Student: Which surface does this minibinder cover on the Flavobacterium DUF1573 domain-containing protein?

Target: MNFAQSGAKIEFLNKDNTIDFGTIFKEKDSGIRFFEFRNTGDLPLIISNVQSTCSCMVFSKPTEPILPGKTGKIEVKYNLTQGTIRKTITVESNAINYDNGKIPLKVKGEVIK

Starting binder: SEEDFEELLENMDENEFQQFLEDQKKSDKGIKDIYMDVKILLEDNGVPERAKKIVLNDLAKAKNKAEALKVLEYYLEKIKEAKRRARLRKKR

A model of the two together, with the target as the first chain:
């Protein structure tokens, strides 16, 4: 039967899976932002890795499974240097609603000074 | 021409590409994951679609990681040349 699929599912609360830093001053911003998400599936959601193509960010992710209906968050600390923020973060998970459980997230913005 | 192609790579951050290459050498990722990471890197740096397609087509020909890394080393050199030519044009 079944169009219903049992498994973990992830939905991010951030619009368009994006954090927009806006225009920020290097010395007045921590560079810390959060991607918030919910497990919208019926099995525990596991975040196994968070990565990017650069060393410009440090991540903190949940180490415990996120139970069905519960929320979690991923902390991103961007090493602010003057210039454009335009990067993709790949979240690896057991979610069945993304191909191979990999979710692309975006950060954008501009750092002045 | 080669010079025209190199100009398409001027948007690519040289230091970011260098660090990316070193990170790929240390990882245990396979060539499929490397391909996807390169695609992301080029898109994030605003590399024009024509140049992105050329780079990814060459990368797709790699049969193993060593060949993929050689393709990346080749394009690092092209990025360095593009940056050097851009600086020379600005001195005029």
């Amino acid at each position: 039967m079944n169009f219903a699929q049992s498994g973990a599912k992830i939905e991010f609360l951030n619009k368009d899976n994006t954090i927009d830093f806006g225009t920020i001053f290097k010395e007045k911003d921590s560079g810390i932002r959060f991607f918030e998400f919910r497990n919208t599936g019926d099995l525990p959601l596991i975040i196994s890795n968070v990565q990017s193509t650069c060393s410009c960010m440090v991540f903190s992710k949940p180490t415990e499974p996120i139970l069905p209906g519960k929320t979690g968050k991923i902390e991103v600390k961007y090493n602010l240097t003057q210039g454009t923020i335009r990067k993709t973060i790949t979240v690896e998970s057991n979610a069945i609603n993304y191909d191979n459980g990999k979710i692309p997230l975006k950060v954008k913005g501009e750092v002045i000074k | 021409s080669e010079e025209d192609f190199e100009e398409l790579l001027e948007n690519m951050d040289e230091n970011e590409f260098q660090q990316f290459l070193e990170d790929q050498k240390k990882s245990d990722k396979g060539i499929k994951d490397i391909y996807m990471d390169v695609k992301i890197l080029l898109e994030d740096n605003g590399v024009p679609e024509r140049a992105k397609k050329i780079v990814l087509n060459d990368l797709a020909k790699a049969k193993n990681k060593a060949e993929a890394l050689k393709v990346l080393e080749y394009y690092l050199e092209k990025i360095k040349e593009a940056k050097r030519r851009a600086r020379l044009r600005k001195k005029r």

Tutor: Binder helices 2 and 3 cover the target's loop residues Thr53 and Cys54 and strand residues Arg86, Lys87, Thr88 and Lys102. All structures and binding outcomes here are computed, not measured. Residues are the binder's unless assigned to the target.

Student: In E16F/L41Y/G46Q, the original Glu16 touches target Cys54 and salt-bridges target Lys87, Leu41 meets target Thr53, and Gly46 grazes target Arg86. Would this variant bind better?

Tutor: Probably not; it is predicted to fall far short. No reliable pose emerges, perhaps partly because phenylalanine cannot pair with lysine's charge.

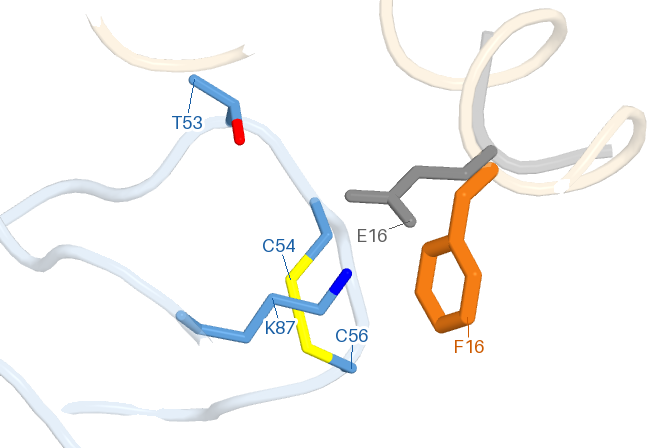
E16F near target Thr53, Cys54, Cys56 and Lys87, with the old side chain gray, the new orange and target residues blue. Each close-up shows one of several predicted models, with close polar atoms joined by dashes; some don't hold up in repeat predictions, and the text doesn't count them.

Student: For F20Y/E43M/D44N, Phe20 touches target Thr53 and Glu43 grazes target Arg86. Asp44 lies along target Arg86, Lys87 and Thr88, hydrogen-bonding that threonine's backbone and side chain. What is expected?

Tutor: Greatly impaired predicted binding, with no dependable placement. Asparagine replaces an accepting oxygen with a donor, possibly disrupting those bonds, but no swap is isolated.

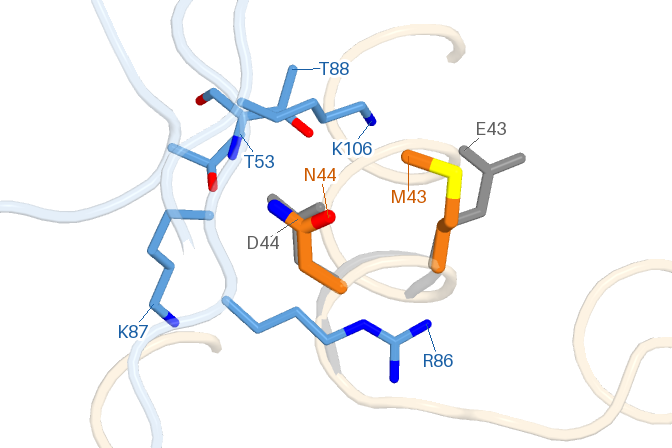
D44N and E43M near target Arg86, Lys87 and Thr88.

Student: Is D33N/L41F beneficial? Asp33 salt-bridges target Lys102; Leu41 rests against target Thr53.

Tutor: No, it is predicted to be very detrimental, leaving the pose uncertain. Lost charge or aromatic crowding could be responsible.

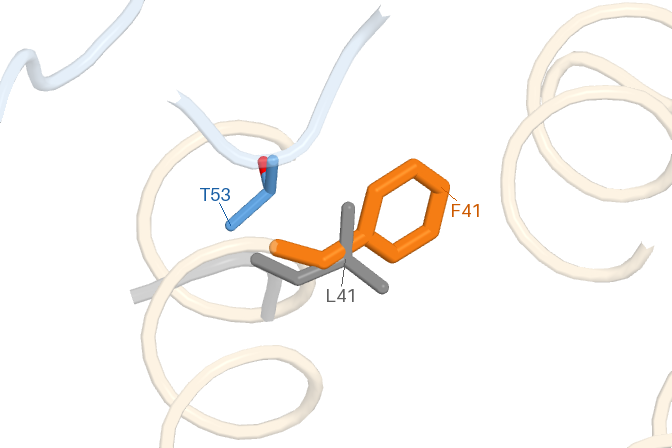
L41F beside target Thr53.

Student: Would M36W/L41M beat the start? Met36 lacks steady contacts; Leu41 touches target Thr53.

Tutor: Most likely, yes: predicted binding improves, making this the current lead. Trp36 hydrogen-bonds target Thr90 and covers target Thr90, Lys102 and Pro104, while Met41 only brushes target Thr53. The broad indole plausibly helps, though both swaps arrive together.

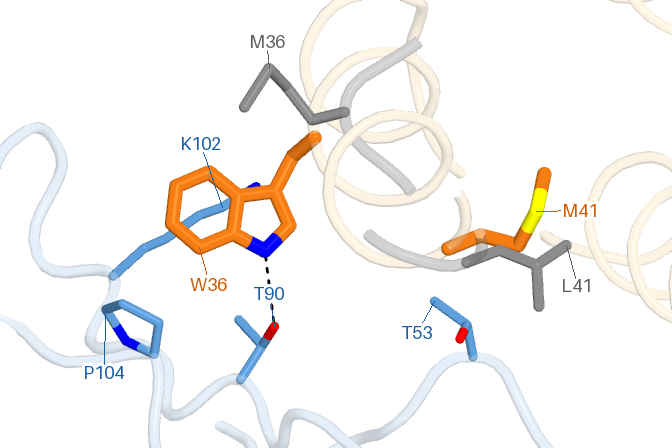
M36W and L41M with target Thr53, Thr90, Lys102 and Pro104.

Student: What about I40L/D44E? Ile40 touches target Thr53 and Thr88; Asp44 bonds to target Thr88.

Tutor: Binding is expected to be much weaker, with no trustworthy pose. Glutamate may overshoot the bonding position, or leucine's different branching may fit poorly.

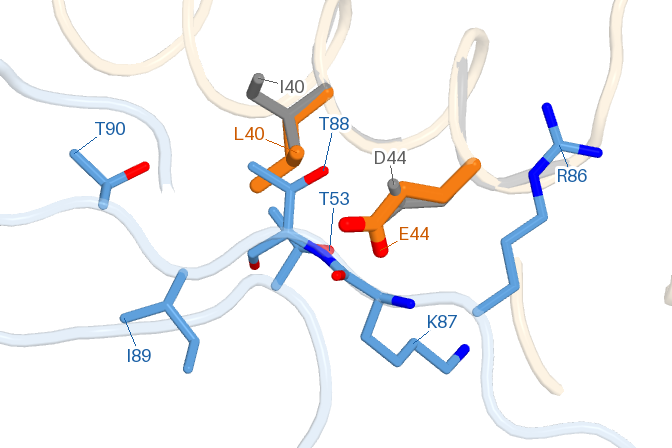
D44E and I40L near target Thr53, Lys87 and Thr88.

Student: Does S1G/R50M help? Neither original residue steadily touches the target.

Tutor: Yes, it is predicted to, and becomes the current lead. Neither replacement makes steady contact. Glu16 gains a hydrogen bond to target Thr53, while Phe20 and Ile40 lose their packing there. These shifts don't clearly explain the gain.

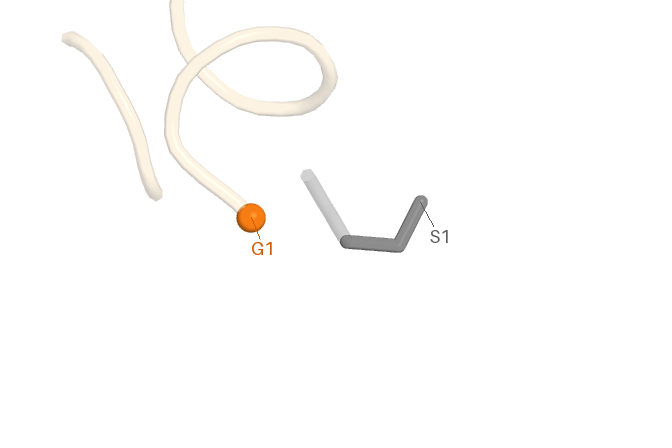
S1G, with no target residue nearby.

Student: Would N11S/F20Y/R92Q outdo that? None of these positions currently holds a contact.

Tutor: Most likely, by prediction, so it becomes the current lead. Tyr20 settles against target Thr53. That restored packing may explain the gain, though the two noncontacting swaps could contribute.

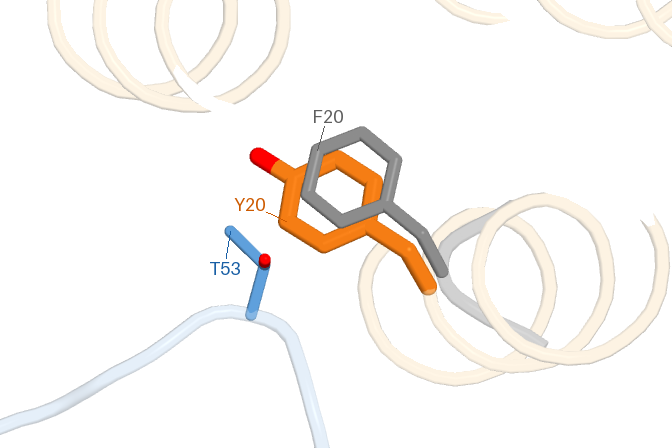
F20Y beside target Thr53.

Student: In L42V/E43D, Leu42 has no steady target partner, and Glu43's backbone hydrogen-bonds target Arg86. What is the forecast?

Tutor: Much poorer predicted binding. Val42 makes no contact and Asp43 merely grazes target Arg86, although Asp44's backbone now bonds that arginine and Glu16 bonds target Cys54's backbone. Both replacements suit helices less well and may unsettle helix 3.

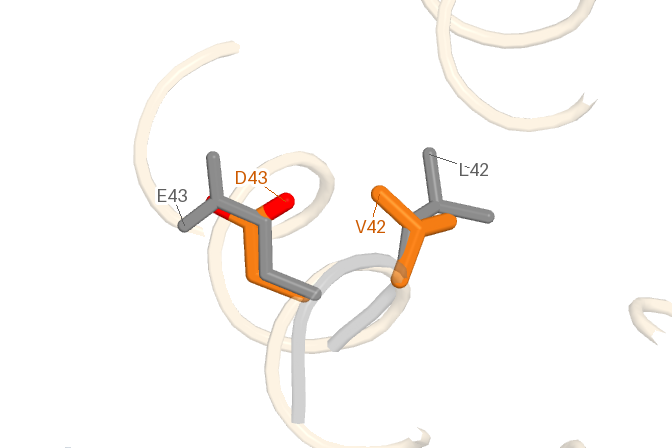
E43D and L42V, with no target residue drawn.

Student: Is D23A/Y35M useful? Neither Asp23 nor Tyr35 steadily contacts the target.

Tutor: No, it is predicted to be inconsequential, so the current lead stays. The replacements also lack contacts, presumably leaving the interface undisturbed.

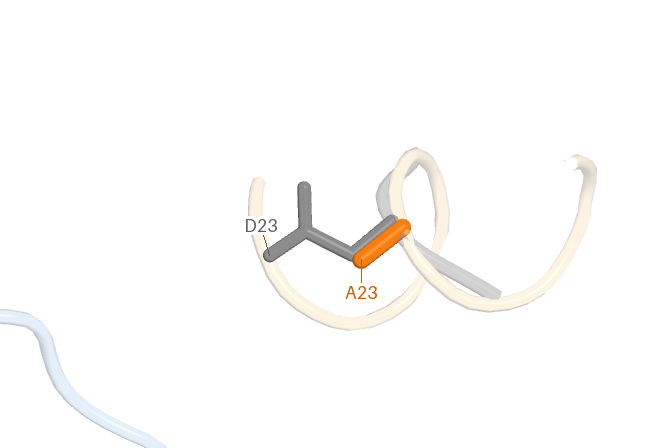
D23A, with no target residue nearby.

Student: Would Q19G/G46E bind better? Gln19 lacks contacts; Gly46 brushes target Arg86.

Tutor: Probably not; the predictions are about even. Glu46 salt-bridges target Arg86, whose backbone partner on the binder switches from Glu43 to Asp44. Exposed charge pairs often barely repay the cost of shedding water.

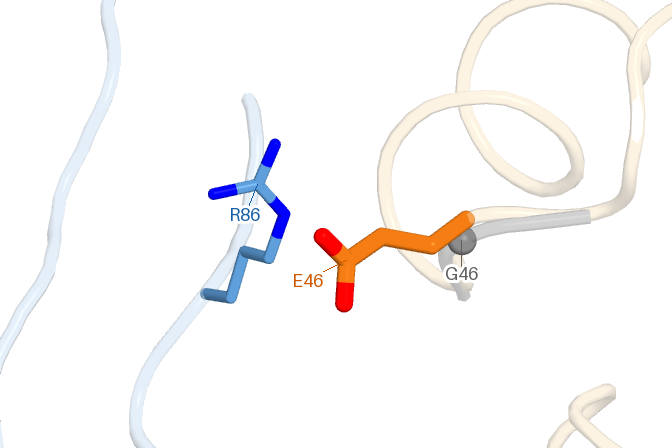
G46E beside target Arg86.

Student: And G46E/K91A, pairing that glycine swap with one at noncontacting Lys91?

Tutor: Expected binding is comparable to the current lead's. The bridge to target Arg86 forms and Glu43's backbone bond disappears, possibly an even trade.

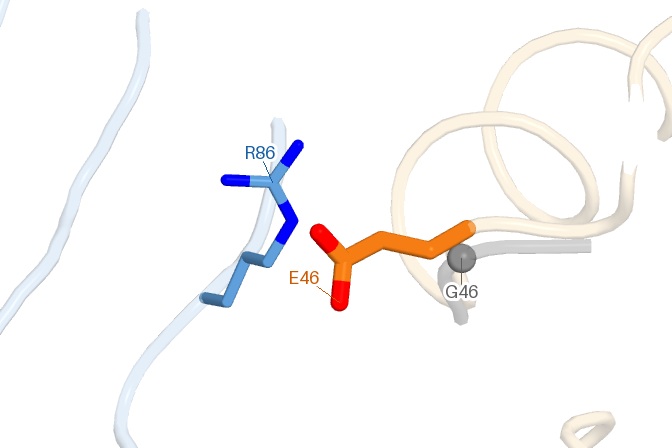
G46E with target Arg86.

Student: Is M12F/L42V/K65L beneficial? None of the original residues steadily meets the target.

Tutor: No, it is predicted to be severely detrimental. The replacements make no contacts, but Glu16 loses target Thr53 and Lys87 while bonding to target Ser55. L42V appears in both this trial and L42V/E43D, suggesting that Leu42 supports the fold.

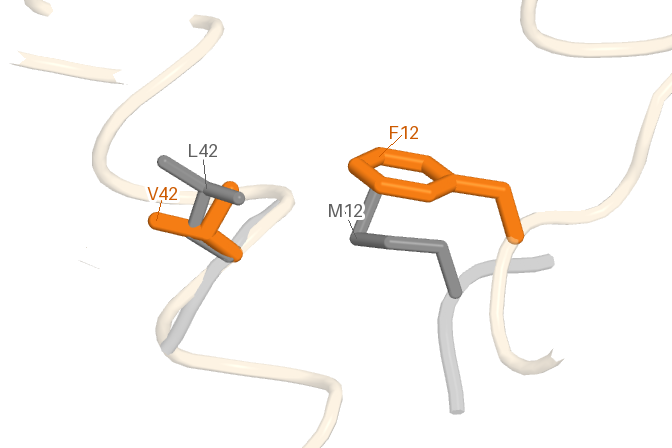
M12F and L42V, with no target residue nearby.

Student: Would E43R/D44E beat the current lead? Glu43's backbone bonds target Arg86, and Asp44 bonds target Thr88.

Tutor: Probably not; modelled binding falls far short, without a reliable pose. Glutamate may again be too long, and Arg43 may repel target Arg86.

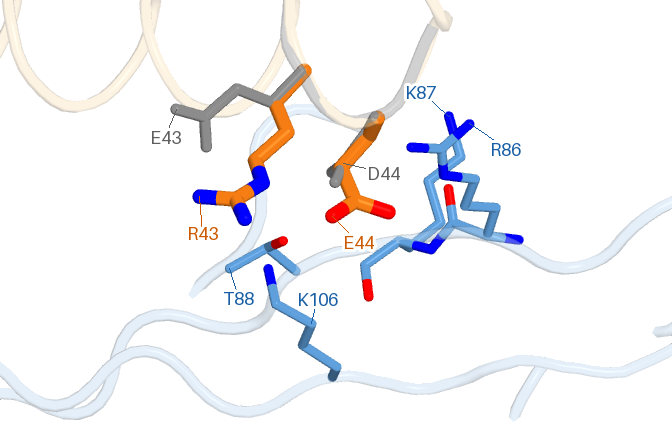
D44E and E43R near target Arg86, Lys87 and Thr88.

Student: What is expected of E16H/D44W? Glu16 engages target Thr53, Cys54 and Lys87; Asp44 spans target Arg86 through Thr88.

Tutor: A large predicted loss. His16 hydrogen-bonds target Thr53 and Asp13 takes over the bridge to target Lys87, but Trp44 touches only target Arg86, and Glu43's backbone bond goes. Losing the bonds to target Thr88 is a likely cause.

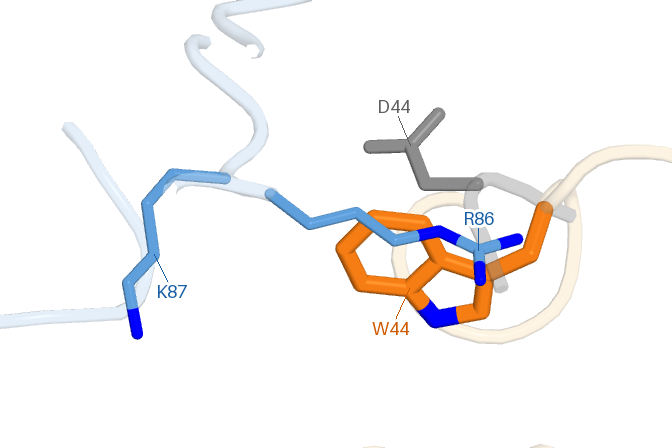
D44W near target Arg86 and Lys87.

Student: Does G46E/E77P/L88A help? Gly46 skims target Arg86; Glu77 and Leu88, in helix 5, lack contacts.

Tutor: No, predicted binding hardly changes. Glu46 bridges target Arg86, which again trades Glu43's backbone for Asp44's. Even helix-breaking proline seems tolerated, perhaps because it lies outside the interface.

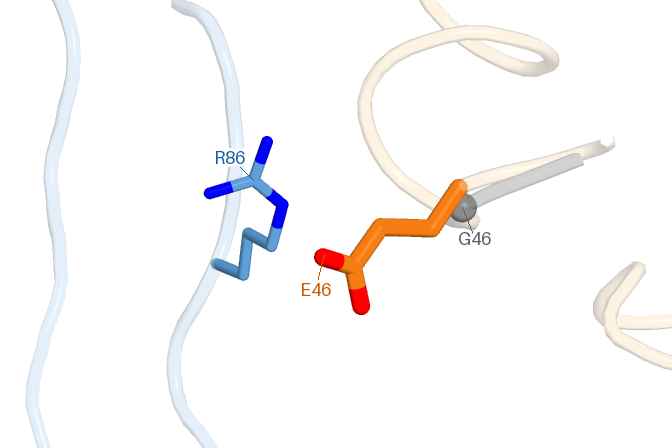
G46E next to target Arg86.

Student: Would W36Y/E49A do better? Trp36 covers target Thr90, Lys102 and Pro104; Glu49 has no steady contact.

Tutor: Probably not; predicted binding falls short. Tyr36 keeps only the packing against target Thr90, and Glu43's backbone bond is lost. The smaller ring apparently cannot match the indole's coverage or hydrogen bond.

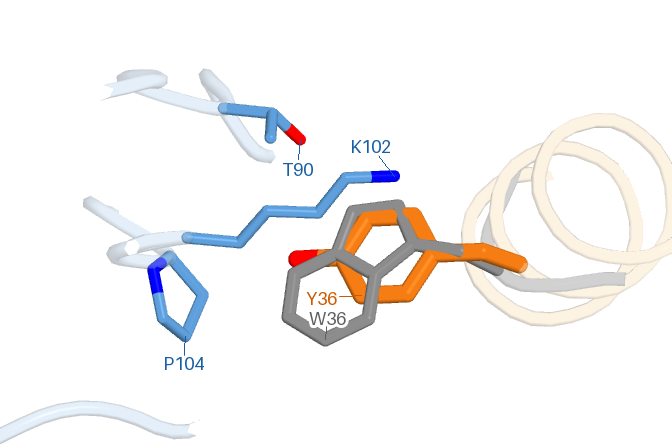
W36Y with target Thr90, Lys102 and Pro104.

Student: How does G46E/N57D compare? Gly46 grazes target Arg86; Asn57 lacks contacts.

Tutor: It is predicted to be about level. Again, the new bridge to target Arg86 may merely offset Glu43's lost backbone bond.

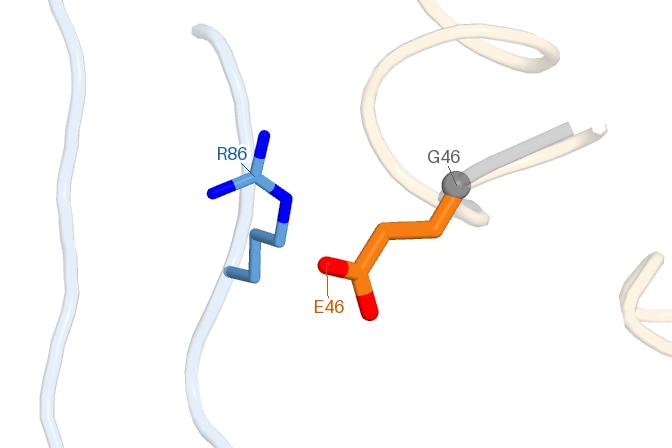
G46E alongside target Arg86.

Student: Which design comes out best overall?

Tutor: The one carrying M36W/L41M, S1G/R50M and N11S/F20Y/R92Q. It is predicted to bind far better than the start, with a confidently modelled interface.

Final binder: GEEDFEELLESMDENEFQQYLEDQKKSDKGIKDIYWDVKIMLEDNGVPEMAKKIVLNDLAKAKNKAEALKVLEYYLEKIKEAKRRARLRKKQ

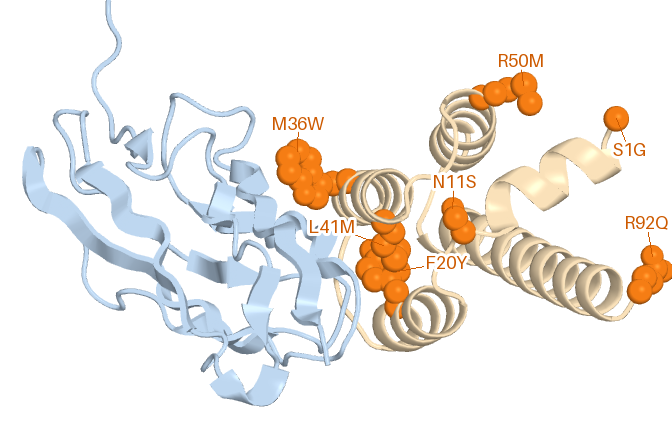
The final complex, target pale blue and binder pale orange, with side chains that differ from the start as orange spheres.

Student: What does this target want from a binder?

Tutor: The predictions favor a short carboxylate, Asp44, bonding target Thr88; a broad aromatic hydrogen-bond donor, Trp36, across target Thr90, Lys102 and Pro104; and acidic Glu16 and Asp33 opposite target Lys87 and Lys102. Tyr20, Asp37 and flexible Met41 surround target Thr53, hydrophobic Ile40 rests on target Thr88, and Lys29 hydrogen-bonds target Gln51.

They disfavor replacing Asp44 or Glu16, shrinking Trp36, aromatics at binder position 41 and valine at 42, although each warning rests on combined swaps. An extra salt bridge to target Arg86 brings no predicted advantage.